# Substitutions in a minibinder against RecN

The starting design is an 87-residue minibinder that lies across helices of the DNA repair protein RecN from Bacillales. All structures and binding effects described here are predictions from modelled interfaces, not measurements.

Target sequence, possibly a single domain of RecN: MKDTSLEELQQALKEARDELLRRKAEKELHLRQLNETETRLKESVEHRDLLDRVRLLFQLSSDYARQQAKQQLETLVTNALKYVFGSTFRFQIELSDHGGNPTAEFYVVSKWDEQEVKNRPQDARGGGVVDIVSLALRIALMETIKPRVQGPIILDEPGKHVSEDYIVPMIEFLKSVGETFGRQIILVTHNTHLTESADSAYYVRLSSGKSEVERSRNLDNNTV

Starting binder: MELDFDALKFSFVPSFDEDGEPLLNIYVLEDATPEEIQAAKDEFREKMAEPGKSLKIEVHPIEEIPEDSPGSYYLFYYKMYKLFEAR

Structure prediction before any mutation:
Amino acid sequence: MKDTSLEELQQALKEARDELLRRKAEKELHLRQLNETETRLKESVEHRDLLDRVRLLFQLSSDYARQQAKQQLETLVTNALKYVFGSTFRFQIELSDHGGNPTAEFYVVSKWDEQEVKNRPQDARGGGVVDIVSLALRIALMETIKPRVQGPIILDEPGKHVSEDYIVPMIEFLKSVGETFGRQIILVTHNTHLTESADSAYYVRLSSGKSEVERSRNLDNNTV
Amino acid sequence: MELDFDALKFSFVPSFDEDGEPLLNIYVLEDATPEEIQAAKDEFREKMAEPGKSLKIEVHPIEEIPEDSPGSYYLFYYKMYKLFEAR
């Protein structure tokens, strides 16, 4: 009786101790799993925060680049207009959102008698304003395209609508551009001021159904 | 976006440092004042604000701007600016 009861008590104590050890081991396993999960979460949050900072930096830099390009183009074209025509004109770009699409509208602001009149470039008063705007924008495009385009700048009737008073300043502008960017400038024109101001001039004429090229000189070389 | 400084004096080119952290490169014209440079830094740090983290920024002369960067148009503008300044 007594010995059987003692053995039953010893077996129950052993089973209770074994269950306690099992539960302690399970608790420790769960704590390690929890810690590992917390560590993974911390690492994931840190990685997400890094990616968010990168995304924001690139977005801010891109937004700045767009605003800078607008201001830089406005200043560049305005300076070209000042170079040729003086201080009457400035170039302005308006950025807008049309039906979800960003757009850029180009304007020329003219100052007359302390009043400012804003027009599209083709509508601006002044001989050849649109020609100078177009020329400045084409040069900017040519110099910013990737990869950089090699070779001469070729212009067909540049400044066609530019009045005679401003042709010489326009030529000086073009020469300065060519020197600054290390490009030859080749003009096709009927304007004698342009040909007289060039470093070299060639006359092209149609003879017997063929184009012929002749170097321009002070003396007409008709020695046939 | 409103600018607290003259945007014509700066070009902003994002990159990464050797540890892979974001780095802002600021390319400056020689006539940018220390106050203008600090204003540009402060604007980016404010917009990038995060507790315990500060945006790493390096300042460089404009002549060092990479041609293949999104800001490469700025090098063209700088050349034209110098052309007009000489006149």

The binder's first two strands and first helix cover the target from Leu50 to Gln68. Its second helix rests on a largely hydrophobic surface that includes target Leu76, Thr144, Phe173 and Phe181. Each mutant is made from, and compared with, the best design so far, called the parent sequence.

## 1. A7Y and Y73N

Binder Ala7, in a loop, makes a backbone hydrogen bond to target Gln68, and Tyr73, in the binder's second helix, rests on target Thr144. In predicted binding, A7Y with Y73N is superior to the starting design, and both substitutions are kept.

Tyr7 adds a backbone hydrogen bond to target Tyr64 and lies against Tyr64, Gln67, Gln68 and Gln71. Asn73 still touches target Thr144 and gains a hydrogen bond to Lys146. Either gain could explain the result.

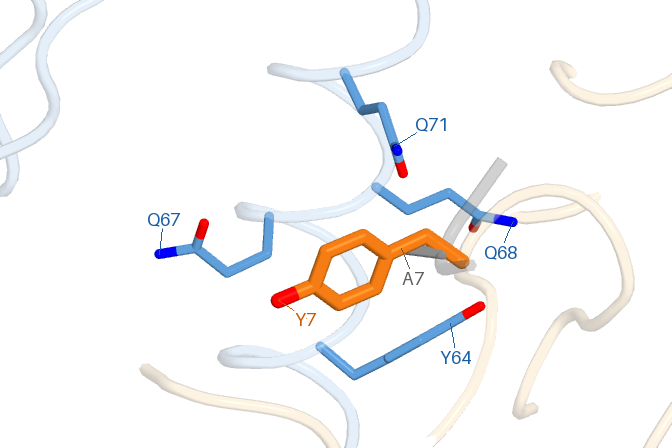
A7Y beside target Tyr64, Gln67, Gln68 and Gln71, with the old side chain gray, the new one orange and target residues blue. Only one of the repeated predictions is pictured each time, with dashes for its possible hydrogen bonds; the text follows the consensus of the predictions, so the two can differ.

## 2. F10R and L24F

In the binder's strands, Phe10 bonds through its backbone to target Gln68, and Leu24 contacts target Leu57. The modelled grip of the F10R, L24F mutant loosens sharply, so the parent sequence stays.

The binder shifts, and neither new residue holds a stable contact. The added charge or the bulkier ring may disturb how the strands sit.

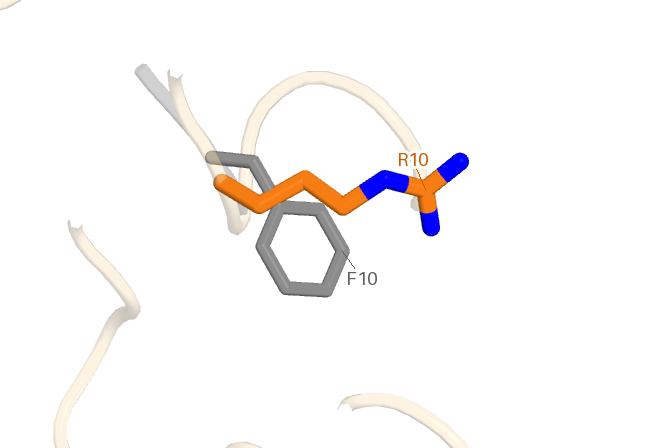
F10R, with the old binder laid onto the new pose and no target residue near enough to draw.

## 3. Y7I and S11A

Binder Tyr7 lies along the target from Tyr64 to Gln71, while Ser11, in the first strand, only grazes target Gln68. With Y7I and S11A in place, the binder is predicted to roughly match the parent sequence, and neither is kept.

Ile7 retains the bond to target Gln68 and most of the packing, and Ala11 remains peripheral. An aromatic ring at position 7 seems dispensable.

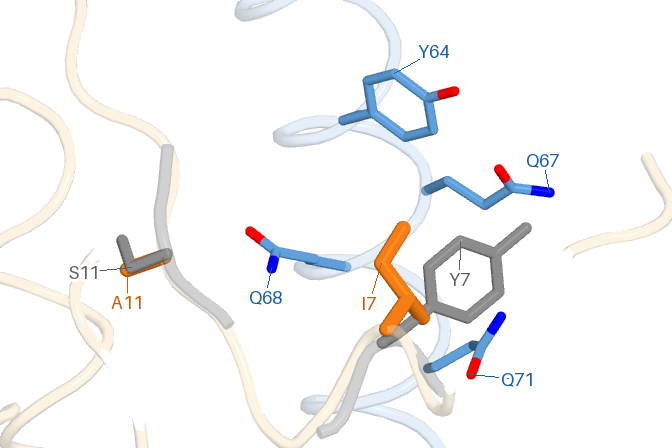
Y7I and S11A with target Tyr64, Gln67, Gln68 and Gln71.

## 4. E50T, K79L and R87W

Binder loop residue Glu50 forms a salt bridge with target Arg53, helical Lys79 touches target Phe181, and terminal Arg87 brushes target Tyr83. In silico, E50T, K79L and R87W together should leave affinity about the same, and the parent sequence stands.

Thr50 touches target Arg53 without pairing charges, Leu79 loses steady contact, and Trp87 leans on target Tyr83. These changes may be minor or may cancel.

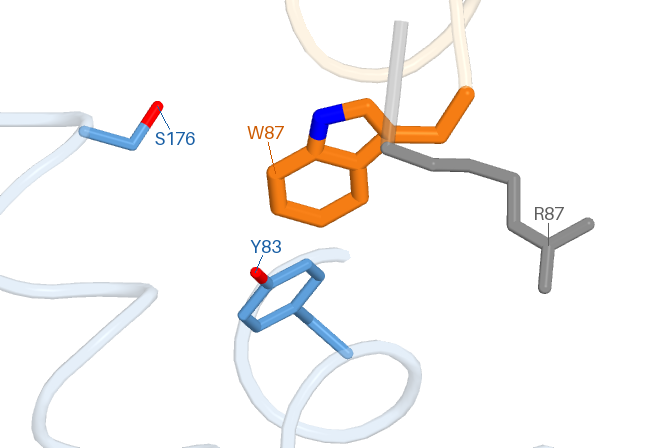
R87W with target Tyr83 and Ser176.

## 5. K53D and Y77F

Binder Lys53, in a loop, sits near the like-charged target Arg53. Tyr77, in the second helix, contacts target Gln72, Leu73, Leu76 and Thr144. With K53D and Y77F, the computed grip neither tightens nor loosens appreciably, and neither is adopted.

Asp53 finds no stable partner, and Phe77 loses target Leu76. Any relief of repulsion may be offset, since binder Glu50 also loses its salt bridge.

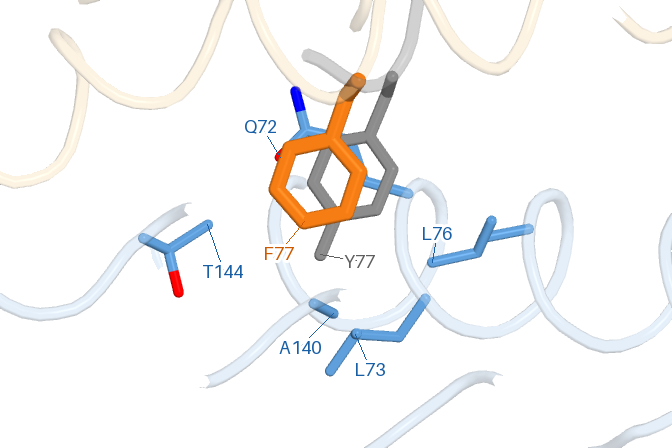
Y77F with target Gln72, Leu73, Leu76, Ala140 and Thr144.

## 6. Y7F and F44L

Binder Tyr7 bonds through its backbone to target Tyr64 and Gln68. Phe44, in the first helix, covers target Leu57, Leu60 and Ser61. Carrying Y7F and F44L, the binder is expected to fall far short of the parent sequence, which is retained.

No reliable binding arrangement emerges, so new contacts cannot be read. Because position 7 accepted isoleucine, the loss of the Phe44 ring is the likelier cause.

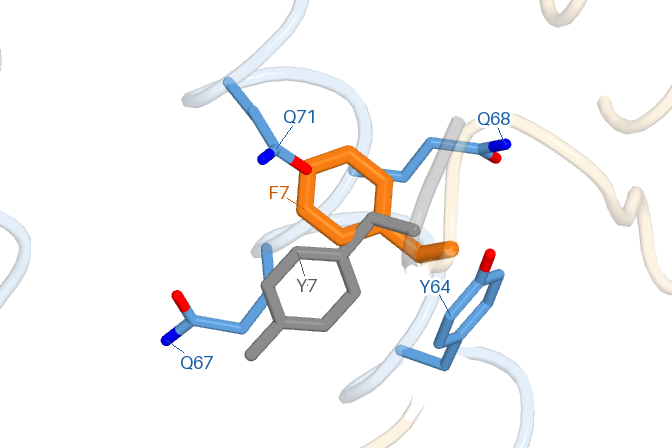
Y7F, with the mutant laid onto the earlier pose beside target Tyr64, Gln67, Gln68 and Gln71.

## 7. L3A and P14Y

Leu3, in the binder's opening loop, touches target Tyr64, and Pro14, in its first strand, nestles against target Leu57, Phe58 and Ser61. By computation, L3A with P14Y should greatly lower affinity, and both are dropped.

Ala3 makes no lasting contact, Tyr14 misses target Ser61, and binder Phe16 loses target Phe58. Tyrosine may be too large for this site, though the shortened residue 3 could also contribute.

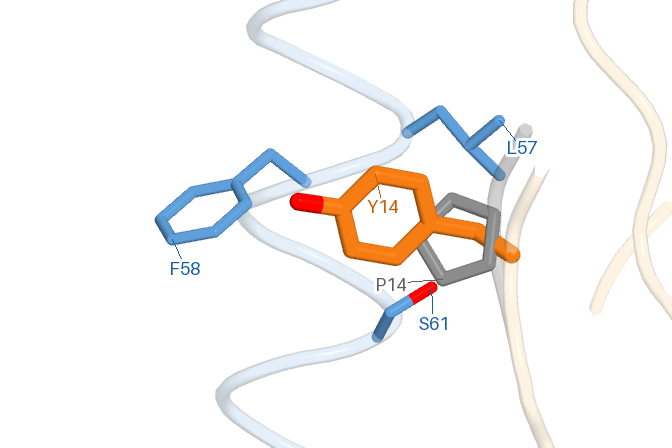
P14Y with target Leu57, Phe58 and Ser61.

## 8. Y7P, E50A and F84L

Binder Tyr7 packs around target Gln68, Glu50 pairs with target Arg53, and Phe84, in the second helix, contacts target Leu76, Asn79, Ala80, Tyr83 and Phe173. Y7P, E50A and F84L make the binder superior to the parent sequence in predicted binding, and all are carried forward.

Pro7 keeps only the backbone bond to target Gln68, Ala50 hardly reaches target Arg53, and Leu84 loses target Leu76. These losses do not explain the gain. The second helix may seat better, since binder Lys79 now meets target Thr180, and binder Tyr81 touches target Thr75 and bonds to the backbone of target Gln72.

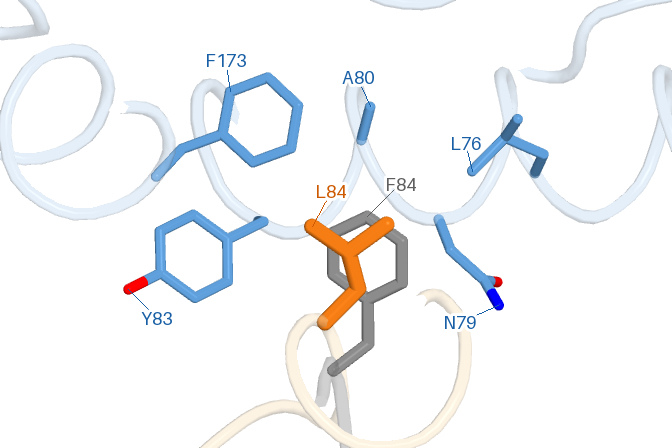
F84L with target Leu76, Asn79, Ala80, Tyr83 and Phe173.

## 9. P14I, L23F and A50L

Binder Pro14 fits against target Leu57, Phe58 and Ser61, second-strand Leu23 skims target Leu57, and Ala50 skims target Arg53. The predicted grip of the P14I, L23F, A50L mutant is far looser, and the parent sequence stays.

Leu50 reaches target Arg53 and Leu56, but Ile14 loses target Ser61, Phe23 has no steady partner, and binder Leu24 leaves target Leu57. Bulkier side chains probably unsettle the strands.

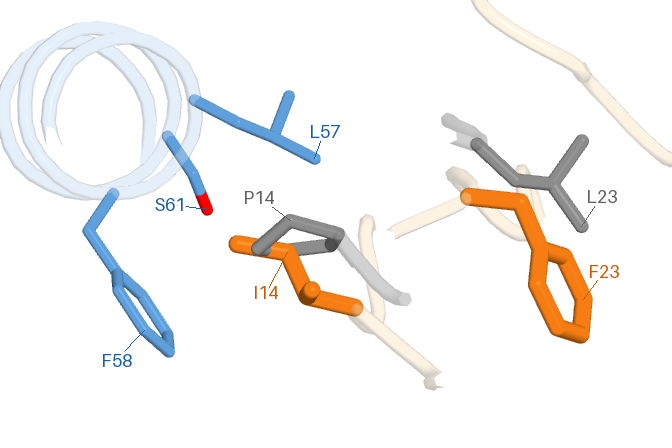
P14I and L23F with target Leu57, Phe58 and Ser61.

## 10. N73Y and M80L

In the binder's second helix, Asn73 bonds to target Lys146, and Met80 lies among target Leu76, Phe173, Val177 and Phe181. With N73Y and M80L, the binder is predicted to underperform the parent sequence by a wide margin, and neither is kept.

Tyr73 loses the hydrogen bond, and Leu80 loses target Phe173 and Val177. Branched leucine probably lacks the reach of flexible methionine, but either loss could matter.

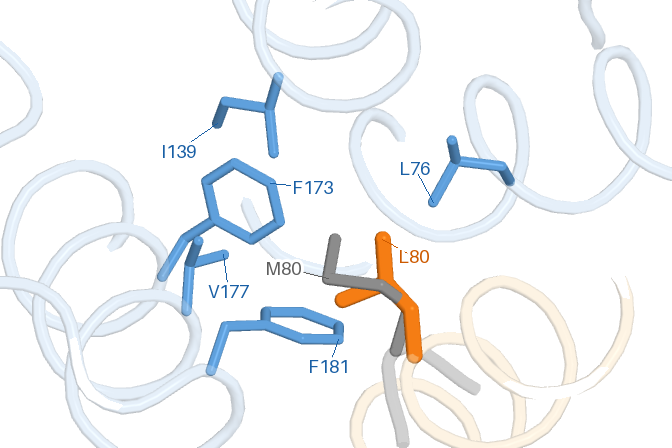
M80L with target Leu76, Ile139, Phe173, Val177 and Phe181.

## 11. F10Q and K47M

The backbone of binder Phe10 bonds to target Gln68, and Lys47, in the first helix, lies on target Leu60. In silico, F10Q with K47M should hardly alter affinity, and the parent sequence remains.

Both contacts survive. This fits a backbone bond that needs no ring, and a nonpolar contact that methionine can make as well as lysine's carbon chain does.

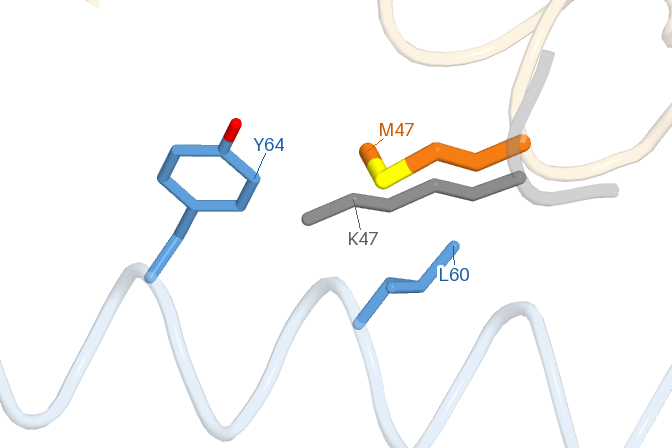
K47M with target Leu60 and Tyr64.

## 12. F44M and N73L

Binder Phe44 spans target Leu57, Leu60, Ser61 and Tyr64, while Asn73 engages target Thr144 and Lys146. In modelled binding, F44M with N73L is far inferior to the parent sequence and is set aside.

Met44 only grazes target Leu60. Leu73 contacts target Ala69, Gln72, Leu73 and Thr144, but its side chain cannot hydrogen-bond. The extra packing apparently fails to make up for the lost ring, the lost bond or both.

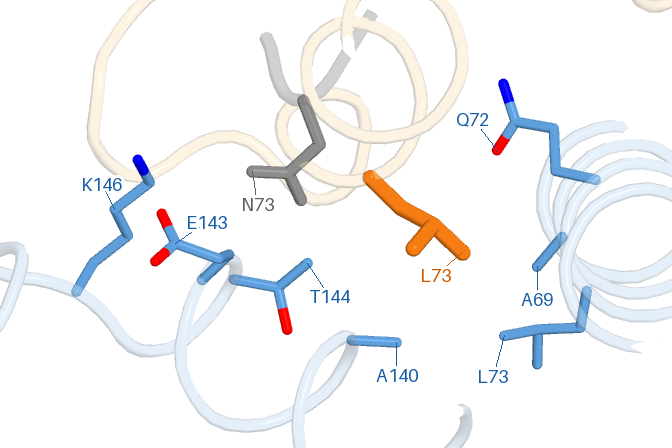
N73L with target Ala69, Gln72, Leu73, Thr144 and Lys146.

## 13. L8T, K53Y and N73S

Binder loop residue Leu8 touches target Gln68 and Gln71, Lys53 adjoins target Arg53, and Asn73 bonds to target Lys146. The computed grip of the L8T, K53Y, N73S mutant loosens greatly, and none is adopted.

Thr8 keeps only target Gln71, and Tyr53 rests on target Arg53. Ser73 touches target Thr144 but seems too short to bond to Lys146, a plausible part of the decline.

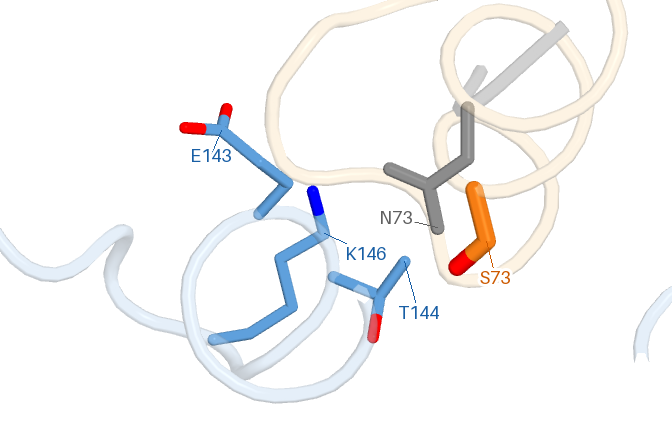
N73S with target Glu143, Thr144 and Lys146.

## 14. E21W and E67A

Glu21, in the binder's second strand, forms a salt bridge with target Arg53, and loop residue Glu67 brushes target Lys146. With E21W and E67A, the binder is expected to be about level with the parent sequence, which stands.

Trp21 settles on target Leu50, and Ala67 stays marginal. The salt bridge may be worth little, or the new packing may replace it.

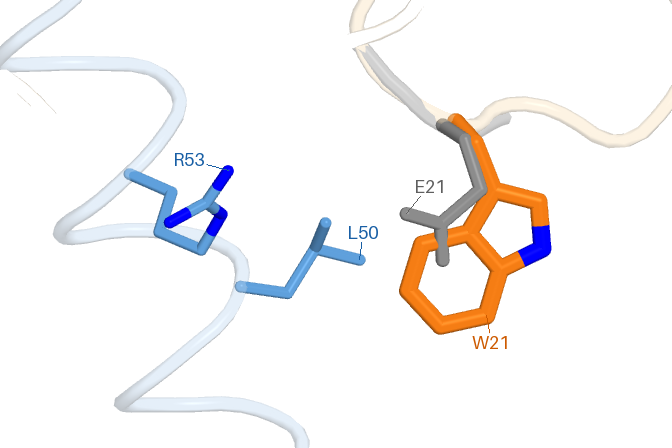
E21W with target Leu50 and Arg53.

## 15. F10Q and L23F

Binder Phe10 makes its backbone bond to target Gln68, and Leu23 lies at the fringe of target Leu57. By computation, F10Q with L23F should lower affinity, and both are dropped.

Those contacts are unchanged, but binder Pro22 loses target Arg53. Since F10Q was tolerated in mutant 11, L23F is the likelier cause, perhaps by displacing its strand neighbors.

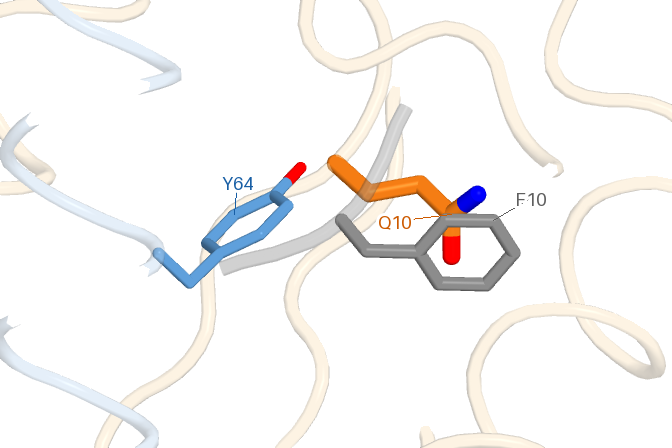
F10Q with target Tyr64.

## 16. Y74I and L84F

In the binder's second helix, Tyr74 has no lasting target contact, and Leu84 touches target Asn79, Ala80, Tyr83 and Phe173. Y74I with L84F is predicted to be superior to the parent sequence in binding, and both are kept.

Phe84 regains target Leu76, and Ile74 skims target Gln68 and Gln72. Binder Pro7 adds packing against target Gln71 and a backbone bond to Gln72. The larger ring may fill its site better, or the smaller residue 74 may let the loop settle.

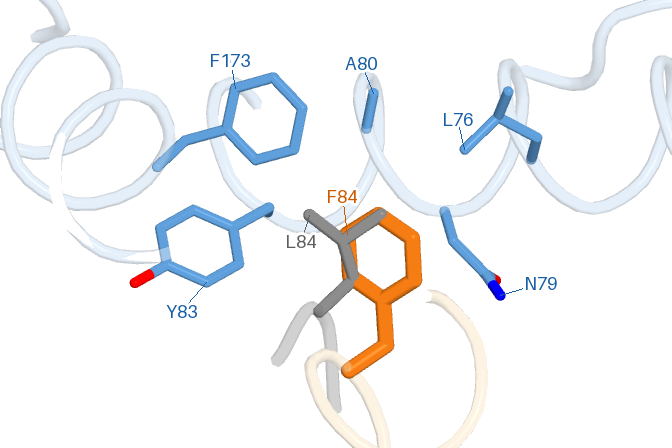
L84F with target Leu76, Asn79, Ala80, Tyr83 and Phe173.

## What the predictions favor against RecN

Mutant 16 is the best design of the series, with predicted binding far better than that of the start. Its net substitutions are A7P, E50A, Y73N and Y74I.

Final binder: MELDFDPLKFSFVPSFDEDGEPLLNIYVLEDATPEEIQAAKDEFREKMAAPGKSLKIEVHPIEEIPEDSPGSNILFYYKMYKLFEAR

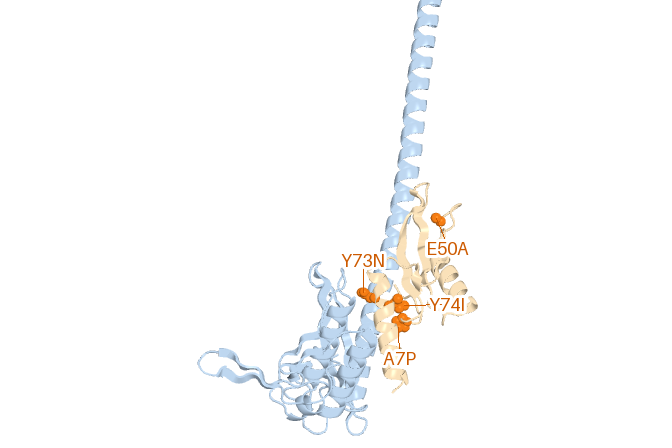
The final complex, with the target pale blue, the binder pale orange and side chains that differ from the start as orange spheres.

Every mutant combines substitutions, so preferences at single positions are inferences. On the binder's second helix, the predictions favor Asn73, whose amide reaches target Lys146, and a long, flexible Met80 among hydrophobic target residues. Binder Phe76 packs broadly there but is untested. Position 84 accepts leucine or phenylalanine, and the best design pairs phenylalanine with Ile74.

Around target Leu57, the predictions favor a compact Pro14, an aromatic Phe44 and leucines at binder positions 23 and 24. Binder positions 7 and 10 accept more than one side chain while keeping their backbone bonds to target Gln68. Individual salt bridges to target Arg53 appear dispensable.

The predictions argue against added bulk at binder positions 14, 23 and 24, arginine at 10, removing the ring at 44, leucine at 80, and any residue at 73 that gives up the hydrogen bond to target Lys146.